# Designing a Minibinder for a Bacterial Hemerythrin, One Residue at a Time

The target is a hemerythrin from Comamonadaceae, a family of bacteria. Hemerythrins are helical proteins best known for binding oxygen at a pair of iron atoms.

Target sequence: MAHQSLQIIRDEHKTLAAMLRALGRMIDRGPGDEPERYFDVMRATLFYIDEFPERQHHPKESLLLFPQLLRVAPQCQEVLQRLEKDHAGSERAVRELQHLLLGWELVGDSRRQTFEDAARHYLDLYLRHMQLEDAEVLPLAEQVLSDADWRALDAAFATNCDPLSGKYPRDPVYDRLFTRIARDAASH

The site is a helical surface with a loop beside it. One target helix supplies D11, K14, T15, A18, M19, R21, A22, R25 and R29. Nearby helices add R37, V41, A44 and T45, along with D175, F178, I181, A182 and A185. The loop runs from P163 to R170. Basic residues are common here, but nonpolar patches lie between them, so a binder has both charge and grease to satisfy.

The binder is a 64-residue helical minibinder, and its last helix, helix 4, supplies much of the contact surface.

Starting binder sequence: SSYSIEDAEKDPEEAEKLKKIFKEVEEKGLYNLHDIIDVVKKYLPFLTEEQLRDLAVEVLLEFA

The predicted pose of the binder on its target:
Amino acid sequence: MAHQSLQIIRDEHKTLAAMLRALGRMIDRGPGDEPERYFDVMRATLFYIDEFPERQHHPKESLLLFPQLLRVAPQCQEVLQRLEKDHAGSERAVRELQHLLLGWELVGDSRRQTFEDAARHYLDLYLRHMQLEDAEVLPLAEQVLSDADWRALDAAFATNCDPLSGKYPRDPVYDRLFTRIARDAASH
Amino acid sequence: SSYSIEDAEKDPEEAEKLKKIFKEVEEKGLYNLHDIIDVVKKYLPFLTEEQLRDLAVEVLLEFA
């Protein structure tokens, strides 16, 4: 029987990886004929990363999964320490990307390369981070954690509200993050 | 291997199916990624799970 938290973590990794790859393709293509739309989508993407993976997914891994795994499988200490540093660095990096994007938008194209270099570096590191978790940490956790460990993790991860993974925040502030006003169905 | 709107546009049959995907997503007002994945899979069933998710994310972003 698959553990709910493993399913949630793997699905959130797949969604975030797809978003990061899409961001990379946007960077490669550039703004084209619609620079205002490009910046709007980039801002929405970086805001998503800061609000959901960084605030919900990573803390539960760092505060719950990794410590429990370290207790029963201390041989993974080095890889878990690397992943923990990645989480802390990722939070700072996404905020820096938001700043650099604003600098490009407001100051102009002289700032474009600075943003793109930082963004490509971030994308590469984060994709590798999730690959390492998926390949080495999650299978080991599945192998060595007890049923009681999994019940505690499942309860915690069930509260994740990632709008892209099939759960949505109910806060109206976020209702328009990746939606547009539908075509007018009809005025009254 | 990823799969993007640009990749779909290189093949006339895939480009036509992409237009149908956009039309259905817009008409139904879909904004949930898994609902968009279901639409993409209906029209492009040969794509892998990873490719379906990649294209669905790009479709979502086109409506942002």
């Amino acid at each position: 029987m698959a553990h709910q938290s493993l399913q949630i973590i793997r699905d959130e990794h797949k969604t975030l990886a797809a978003m990061l790859r899409a961001l990379g393709r946007m960077i490669d293509r550039g703004p084209g004929d619609e620079p205002e739309r490009y910046f709007d989508v980039m801002r929405a993407t970086l805001f998503y990363i800061d609000e959901f993976p960084e605030r919900q997914h990573h803390p539960k891994e760092s505060l719950l999964l990794f410590p429990q795994l370290l207790r029963v499988a201390p041989q993974c200490q080095e890889v878990l320490q690397r992943l923990e540093k990645d989480h802390a660095g990722s939070e700072r990096a996404v905020r820096e990307l938001q700043h650099l994007l604003l600098g490009w938008e407001l100051v102009g194209d002289s700032r474009r390369q600075t943003f793109e270099d930082a963004a490509r570096h971030y994308l590469d590191l984060y994709l590798r981070h999730m690959q390492l978790e998926d390949a080495e940490v999650l299978p080991l956790a599945e192998q060595v954690l007890s049923d009681a460990d999994w019940r505690a993790l499942d309860a915690a991860f069930a509260t994740n509200c990632d709008p892209l993974s099939g759960k949505y925040p109910r806060d109206p502030v976020y209702d328009r993050l990746f939606t547009r006003i539908a075509r007018d169905a009809a005025s009254h | 291997s990823s799969y993007s709107i640009e990749d779909a546009e290189k093949d006339p049959e895939e480009a036509e199916k992409l237009k149908k995907i956009f039309k259905e997503v817009e008409e139904k007002g879909l904004y949930n990624l898994h609902d968009i994945i279901d639409v993409v899979k209906k029209y492009l069933p040969f794509l892998t799970e990873e490719q379906l998710r990649d294209l669905a994310v790009e479709v979502l972003l086109e409506f942002a």

No laboratory measurement stands behind anything below: the structures and the effects on binding are all computed predictions. Each round tests one mutation on the parent, meaning the best design so far.

## Round 1: E26->W

Binder residue E26 sits in helix 2, at the edge of the interface, and had no lasting contact with the target. The mutation swapped a negatively charged side chain for a large aromatic one.

Modeling suggested that, upon E26->W, the binder lost affinity for the target, so the parent stayed as it was. W26 did find partners, packing against target residues R180 and A186. Elsewhere, binder A64 gained a backbone hydrogen bond to R37, while H34 lost its hydrogen bond to the backbone of S165. One possible reason is that a negative charge near the basic R180 was worth more than the new packing.

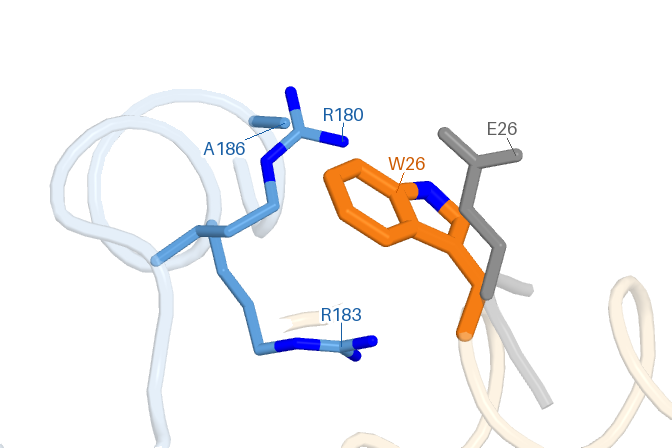
Close-up of E26->W, with the old side chain in gray, the new one in orange and target residues R180, R183 and A186 in blue. Only one of the repeated predictions is pictured each time, with dashes for its possible hydrogen bonds; the description keeps to bonds found in a majority of the models.

## Round 2: Y31->W

Y31 lies in the loop before the binder's helix 3, where it packed against T179 of the target. Tryptophan is also aromatic, but larger.

Binding by the Y31->W variant was predicted to resemble that of the parent, which was kept. W31 still touched T179 and also reached P163 and R170, while A64 again picked up a backbone hydrogen bond to R37. The wider contact brought no clear predicted gain. Perhaps either aromatic side chain can do the job here.

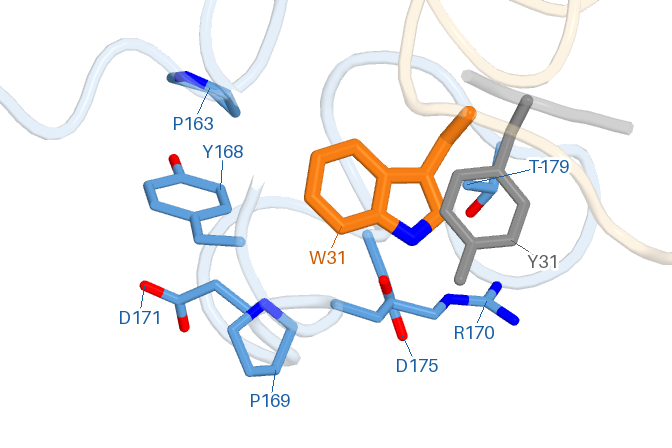
Close-up of Y31->W beside target residues P163, R170, D175 and T179.

## Round 3: E26->D

This round returned to helix 2 and the E26 that had no steady partner on the target. Aspartate keeps the negative charge on a shorter side chain.

For the E26->D variant, the strength of binding persisted in the predictions, and the parent was unchanged. D26 made no steady contact either. Farther away, binder E49 formed a salt bridge with K14, and H34 lost its hydrogen bond to the S165 backbone. The unchanged charge may be why so little happened.

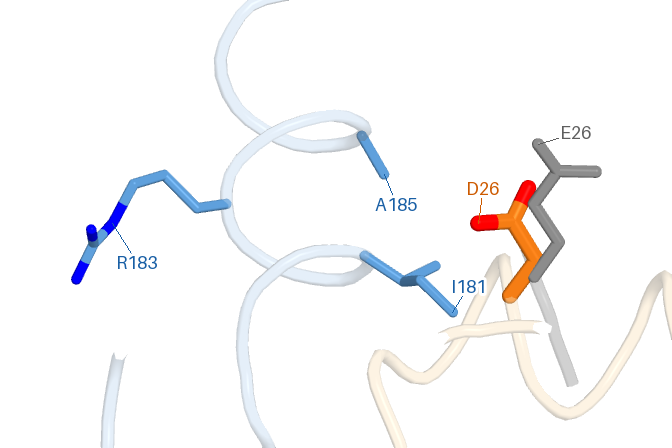
Close-up of E26->D, with target residues I181, R183 and A185 nearby.

## Round 4: E62->P

E62 is near the end of helix 4, and its backbone, rather than its side chain, made a hydrogen bond to R37 of the target. Proline changes the backbone as well as removing the charge.

As far as binding the target goes, E62->P was predicted to be strongly detrimental, and the parent stood. The modeling found no reliable placement for this variant, so there are no new contacts to interpret. Proline fits poorly within a helix, so a disturbed helix end is a likely cause.

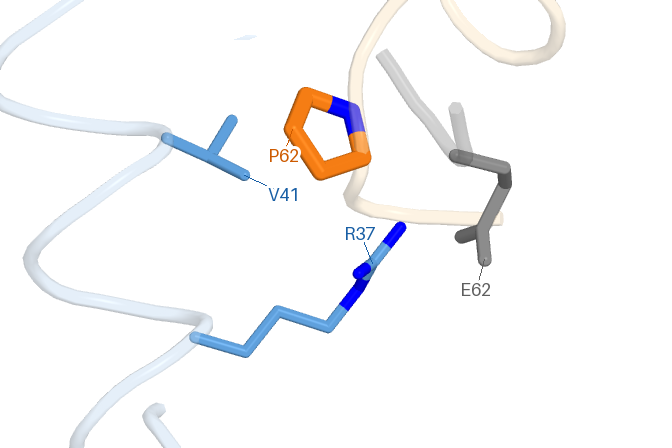
Close-up of E62->P, with the variant laid onto the earlier design's pose near target residues R37 and V41.

## Round 5: D54->A

D54 sits in the middle of helix 4 and formed a salt bridge with R21 of the target. Alanine removes the charge and most of the side chain.

The D54->A change was predicted to hurt binding badly, leaving the parent in place. No trustworthy pose emerged, so the fate of the neighboring contacts is unknown. Loss of the charge pairing with R21 is the simplest explanation, though alanine is also smaller.

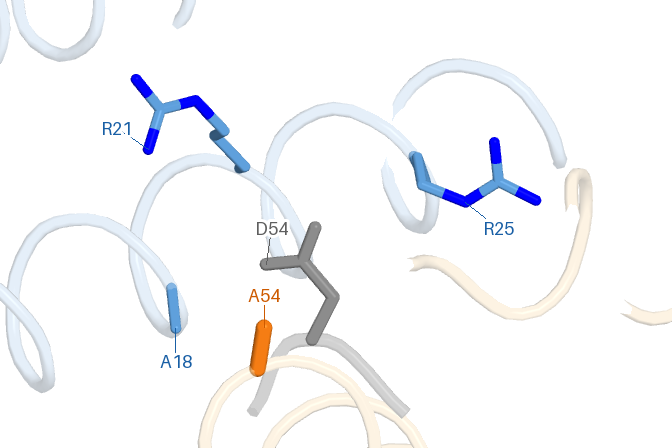
Close-up of D54->A near target residues A18, R21 and R25.

## Round 6: D54->N

The same aspartate, with the same salt bridge to R21, was changed to asparagine. Asparagine is nearly the same size and still polar, but it is neutral.

Modeling suggested that, upon D54->N, the binder lost a great deal of affinity for the target, and the parent was retained. Again the predicted pose was too uncertain to read contacts from. Because size barely changed, this variant points more directly to the negative charge as what matters opposite R21.

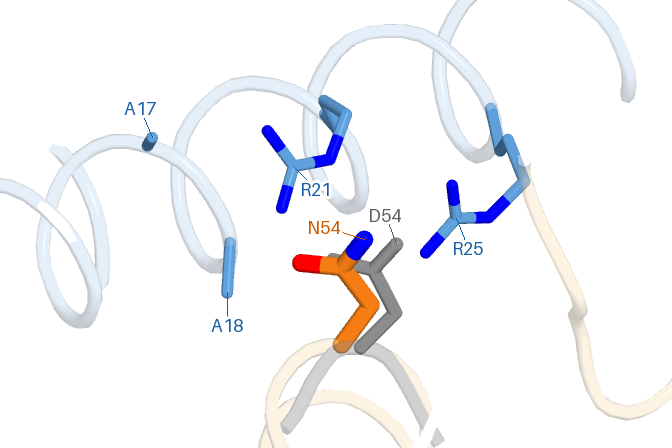
Close-up of D54->N, with the variant laid onto the earlier design's pose near target residues A18, R21 and R25.

## Round 7: A64->F

A64 is the binder's final residue, just past helix 4, where its small side chain packed against F178 of the target. Phenylalanine offers a much larger nonpolar surface.

Binding by the A64->F variant was predicted to surpass that of the parent, so this design became the new parent. F64 packed against A44 and L177. Binder E49 also gained a salt bridge with K14, while H34 lost its hydrogen bond to the S165 backbone. The added aromatic bulk probably suits this nonpolar part of the target.

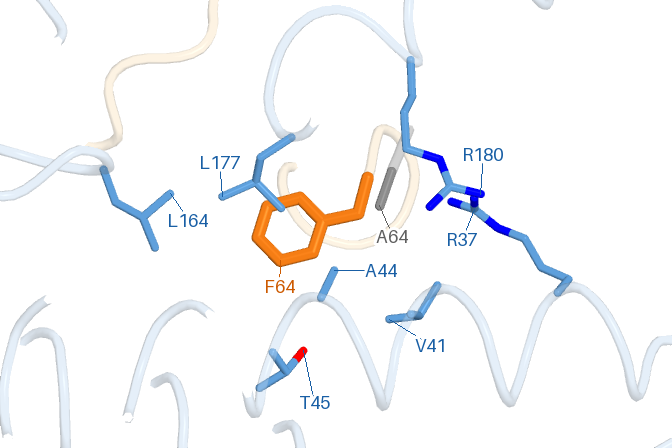
Close-up of A64->F among target residues R37, V41, A44, T45, L164, L177 and R180.

## Round 8: E58->D

With F64 now in place, attention moved to E58 in helix 4, which held a salt bridge with R25 of the target. Aspartate keeps the charge but is shorter.

For the E58->D variant, the predicted strength of binding shrank sharply, and the F64 parent was kept. Yet D58 still formed the salt bridge with R25. The losses were elsewhere: Y31 no longer packed against R170, H34 against S165, or L61 against M19. The contacts at position 58 therefore don't explain the drop, and why the neighbors let go is unclear.

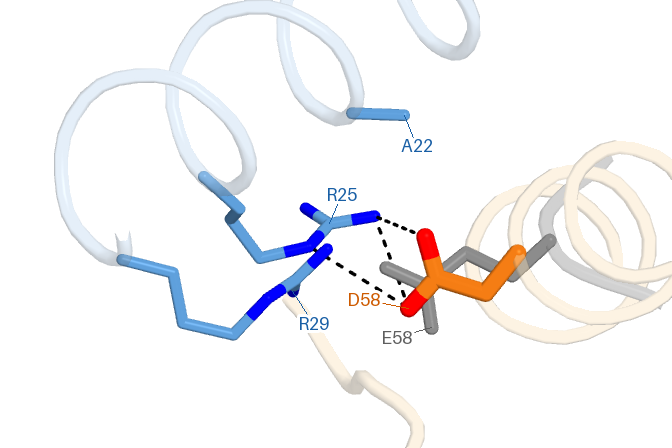
Close-up of E58->D near target residues A22, R25 and R29.

## Round 9: V57->E

V57 faces the target from helix 4, packing against A18 and M19. Glutamate is longer and brings a negative charge.

As far as binding the target goes, V57->E was computed to be severely detrimental, so the parent did not change. The variant had no dependable pose. A charged side chain is a poor match for a spot lined by alanine and methionine, which likely accounts for much of the loss.

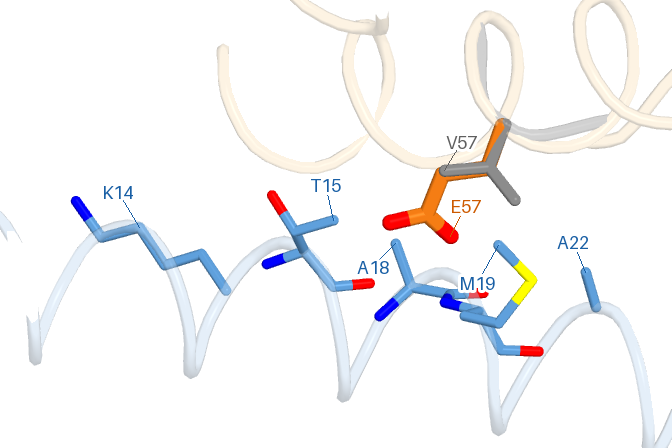
Close-up of V57->E, with the variant laid onto the earlier design's pose near target residues K14, T15, A18, M19 and A22.

## Round 10: E58->K

E58, with its salt bridge to R25, was tested again, this time with the opposite charge.

The E58->K change was predicted to hurt binding badly, and the parent remained. The binder settled in a different pose, in which K58 had no steady contact with the target. A positive charge would be expected to repel R25, which may be why the original arrangement was abandoned.

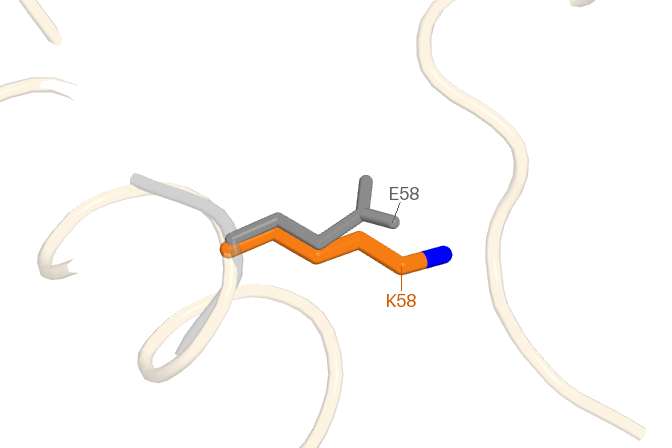
Close-up of E58->K, with the old binder laid onto the new pose and no target residue close enough to be drawn.

## Round 11: F63->L

F63, near the end of helix 4, packed against I181 of the target. Leucine is also nonpolar, but smaller and not aromatic.

Modeling suggested that, upon F63->L, the binder lost affinity for the target, so F63 stayed in the parent. L63 made only fleeting contact with R37, I181, A182 and A185. The smaller side chain probably fills this nonpolar area less well.

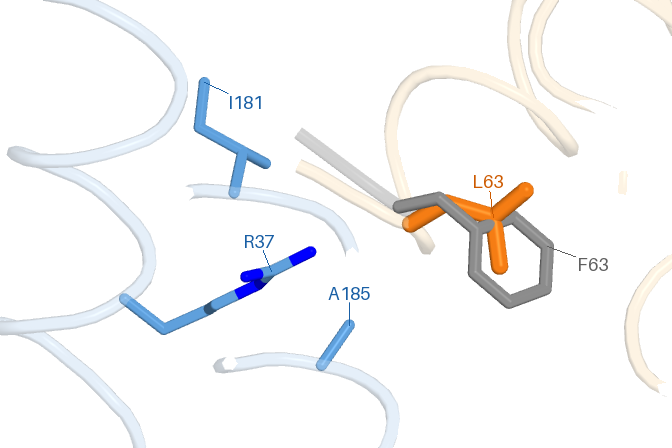
Close-up of F63->L near target residues R37, I181 and A185.

## Round 12: V57->W

Valine 57, packed against A18 and M19, was now replaced by a nonpolar residue of far greater size.

Binding by the V57->W variant was predicted to trail that of the parent, which was kept. W57 touched more of the target, namely T15, A18, M19, Y48 and L164, and made a hydrogen bond to the T15 backbone. But the surroundings shifted. H34 and R53 lost their links to D11, E49 lost its salt bridge with K14, and R53 ended up near K14, a residue of like charge. The bulk may have cost more around it than it gained.

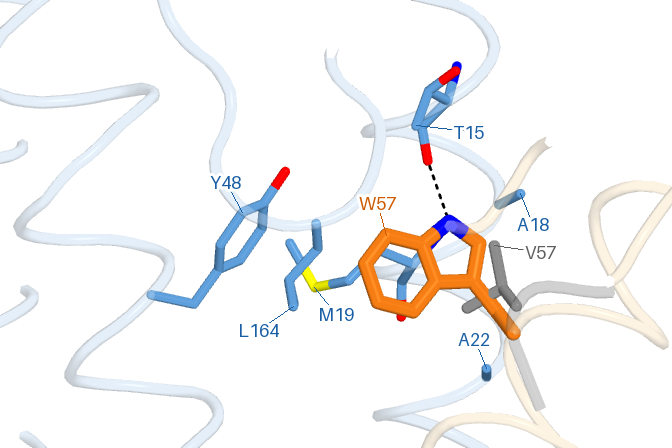
Close-up of V57->W among target residues T15, A18, M19, A22, Y48 and L164.

## Round 13: R53->Y

R53 in helix 4 did several jobs: a salt bridge with D11, a hydrogen bond to T15, and packing against K14 and A18. Tyrosine gives up the positive charge but offers an aromatic ring and a hydroxyl group.

For the R53->Y variant, the strength of binding was predicted to grow, and the design carrying both F64 and Y53 became the parent. Y53 kept a hydrogen bond to D11 and packed against K14 and T15. E49 now packed against K14 too, although F63 lost its packing against I181. Taking a positive charge away from K14 may have helped.

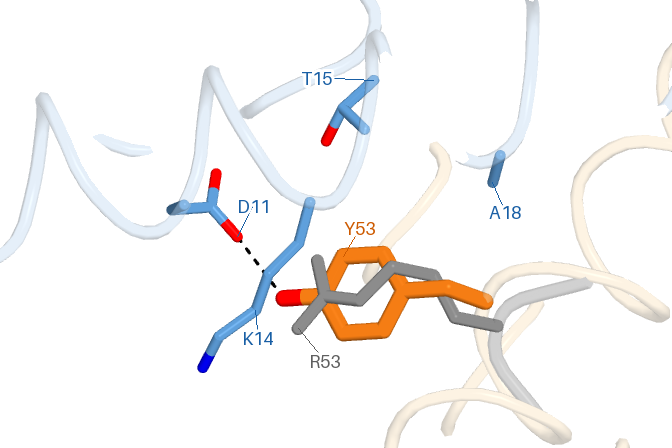
Close-up of R53->Y near target residues D11, K14, T15 and A18.

## Round 14: L33->Q

L33 in helix 3 packed against T15 and L164 of the target, and its backbone was hydrogen-bonded to the backbone of L164. Glutamine is similar in size but polar.

As far as binding the target goes, L33->Q was predicted to be detrimental, leaving the parent unchanged. Q33 kept the backbone hydrogen bond and the contact with T15 but lost its packing against L164, while binder N32 moved against G166. A polar side chain is likely a weaker partner for that leucine.

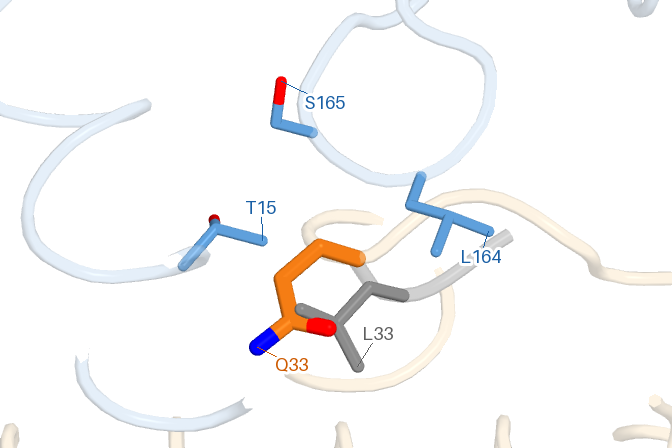
Close-up of L33->Q near target residues T15, L164 and S165.

## Round 15: E58->D

This is the mutation from round 8, now made in a parent that also carries Y53. E58 again started with its salt bridge to R25.

The E58->D change was predicted to be neutral for binding this time, and the parent kept its glutamate. D58 held the salt bridge with R25, and no other contacts changed. The preserved charge fits this result, but the contacts don't show why the same swap looked so costly before.

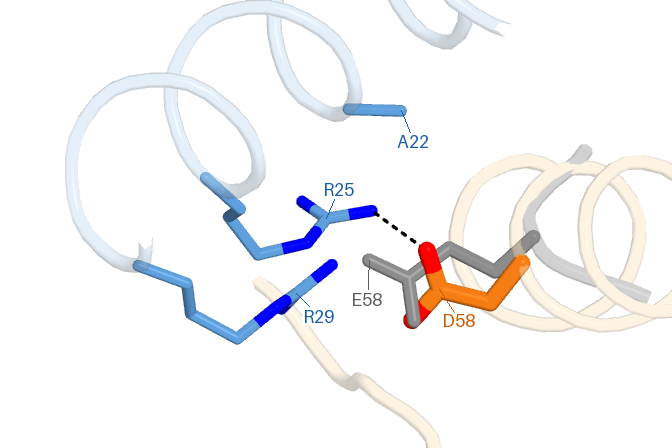
Close-up of E58->D in the Y53 background, near target residues A22, R25 and R29.

## The final design

The best design carries two mutations, A64->F and R53->Y. It is predicted to bind far better than the starting binder, with a confidently modeled interface.

Final binder sequence: SSYSIEDAEKDPEEAEKLKKIFKEVEEKGLYNLHDIIDVVKKYLPFLTEEQLYDLAVEVLLEFF

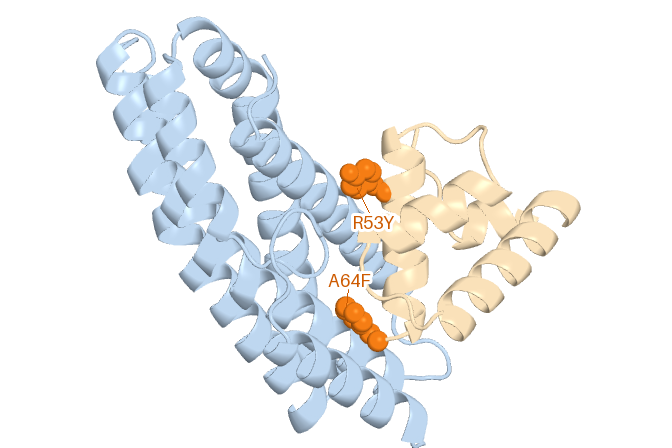
The whole final complex, with the target in pale blue, the binder in pale orange and the side chains that differ from the start as orange spheres.

## What this target wants from a binder

The predictions favor a helix that puts acids opposite the target's arginines and nonpolar side chains between them. D54 is the clearest case: losing its charge was costly even when its size was nearly kept, so an aspartate facing R21 looks essential. Position 58 also wants an acid, near R25. Lysine there was predicted to be very harmful, while aspartate looked costly in one background and harmless in another, so glutamate is the safer choice.

Position 57 favors a modest nonpolar side chain against A18 and M19. Both a charge and a very large ring were predicted to weaken binding. L33 should likewise stay nonpolar to meet L164. At position 53, tyrosine was favored over arginine, keeping a link to D11 without placing a positive charge near K14.

At the binder's end, phenylalanine at 64 was favored over alanine. Phenylalanine at 63 was favored over leucine, though its packing against I181 can't be indispensable, since it disappeared in the round that introduced Y53. Position 31 took either tyrosine or tryptophan, at least in the starting design. Position 26, at the edge, did as well with aspartate as with glutamate, but worse with tryptophan.

Proline is best avoided at position 62, where the helix backbone meets R37. More broadly, extra contact is no guarantee of a better binder: both W26 and W57 gained partners on the target and were still predicted to bind less well.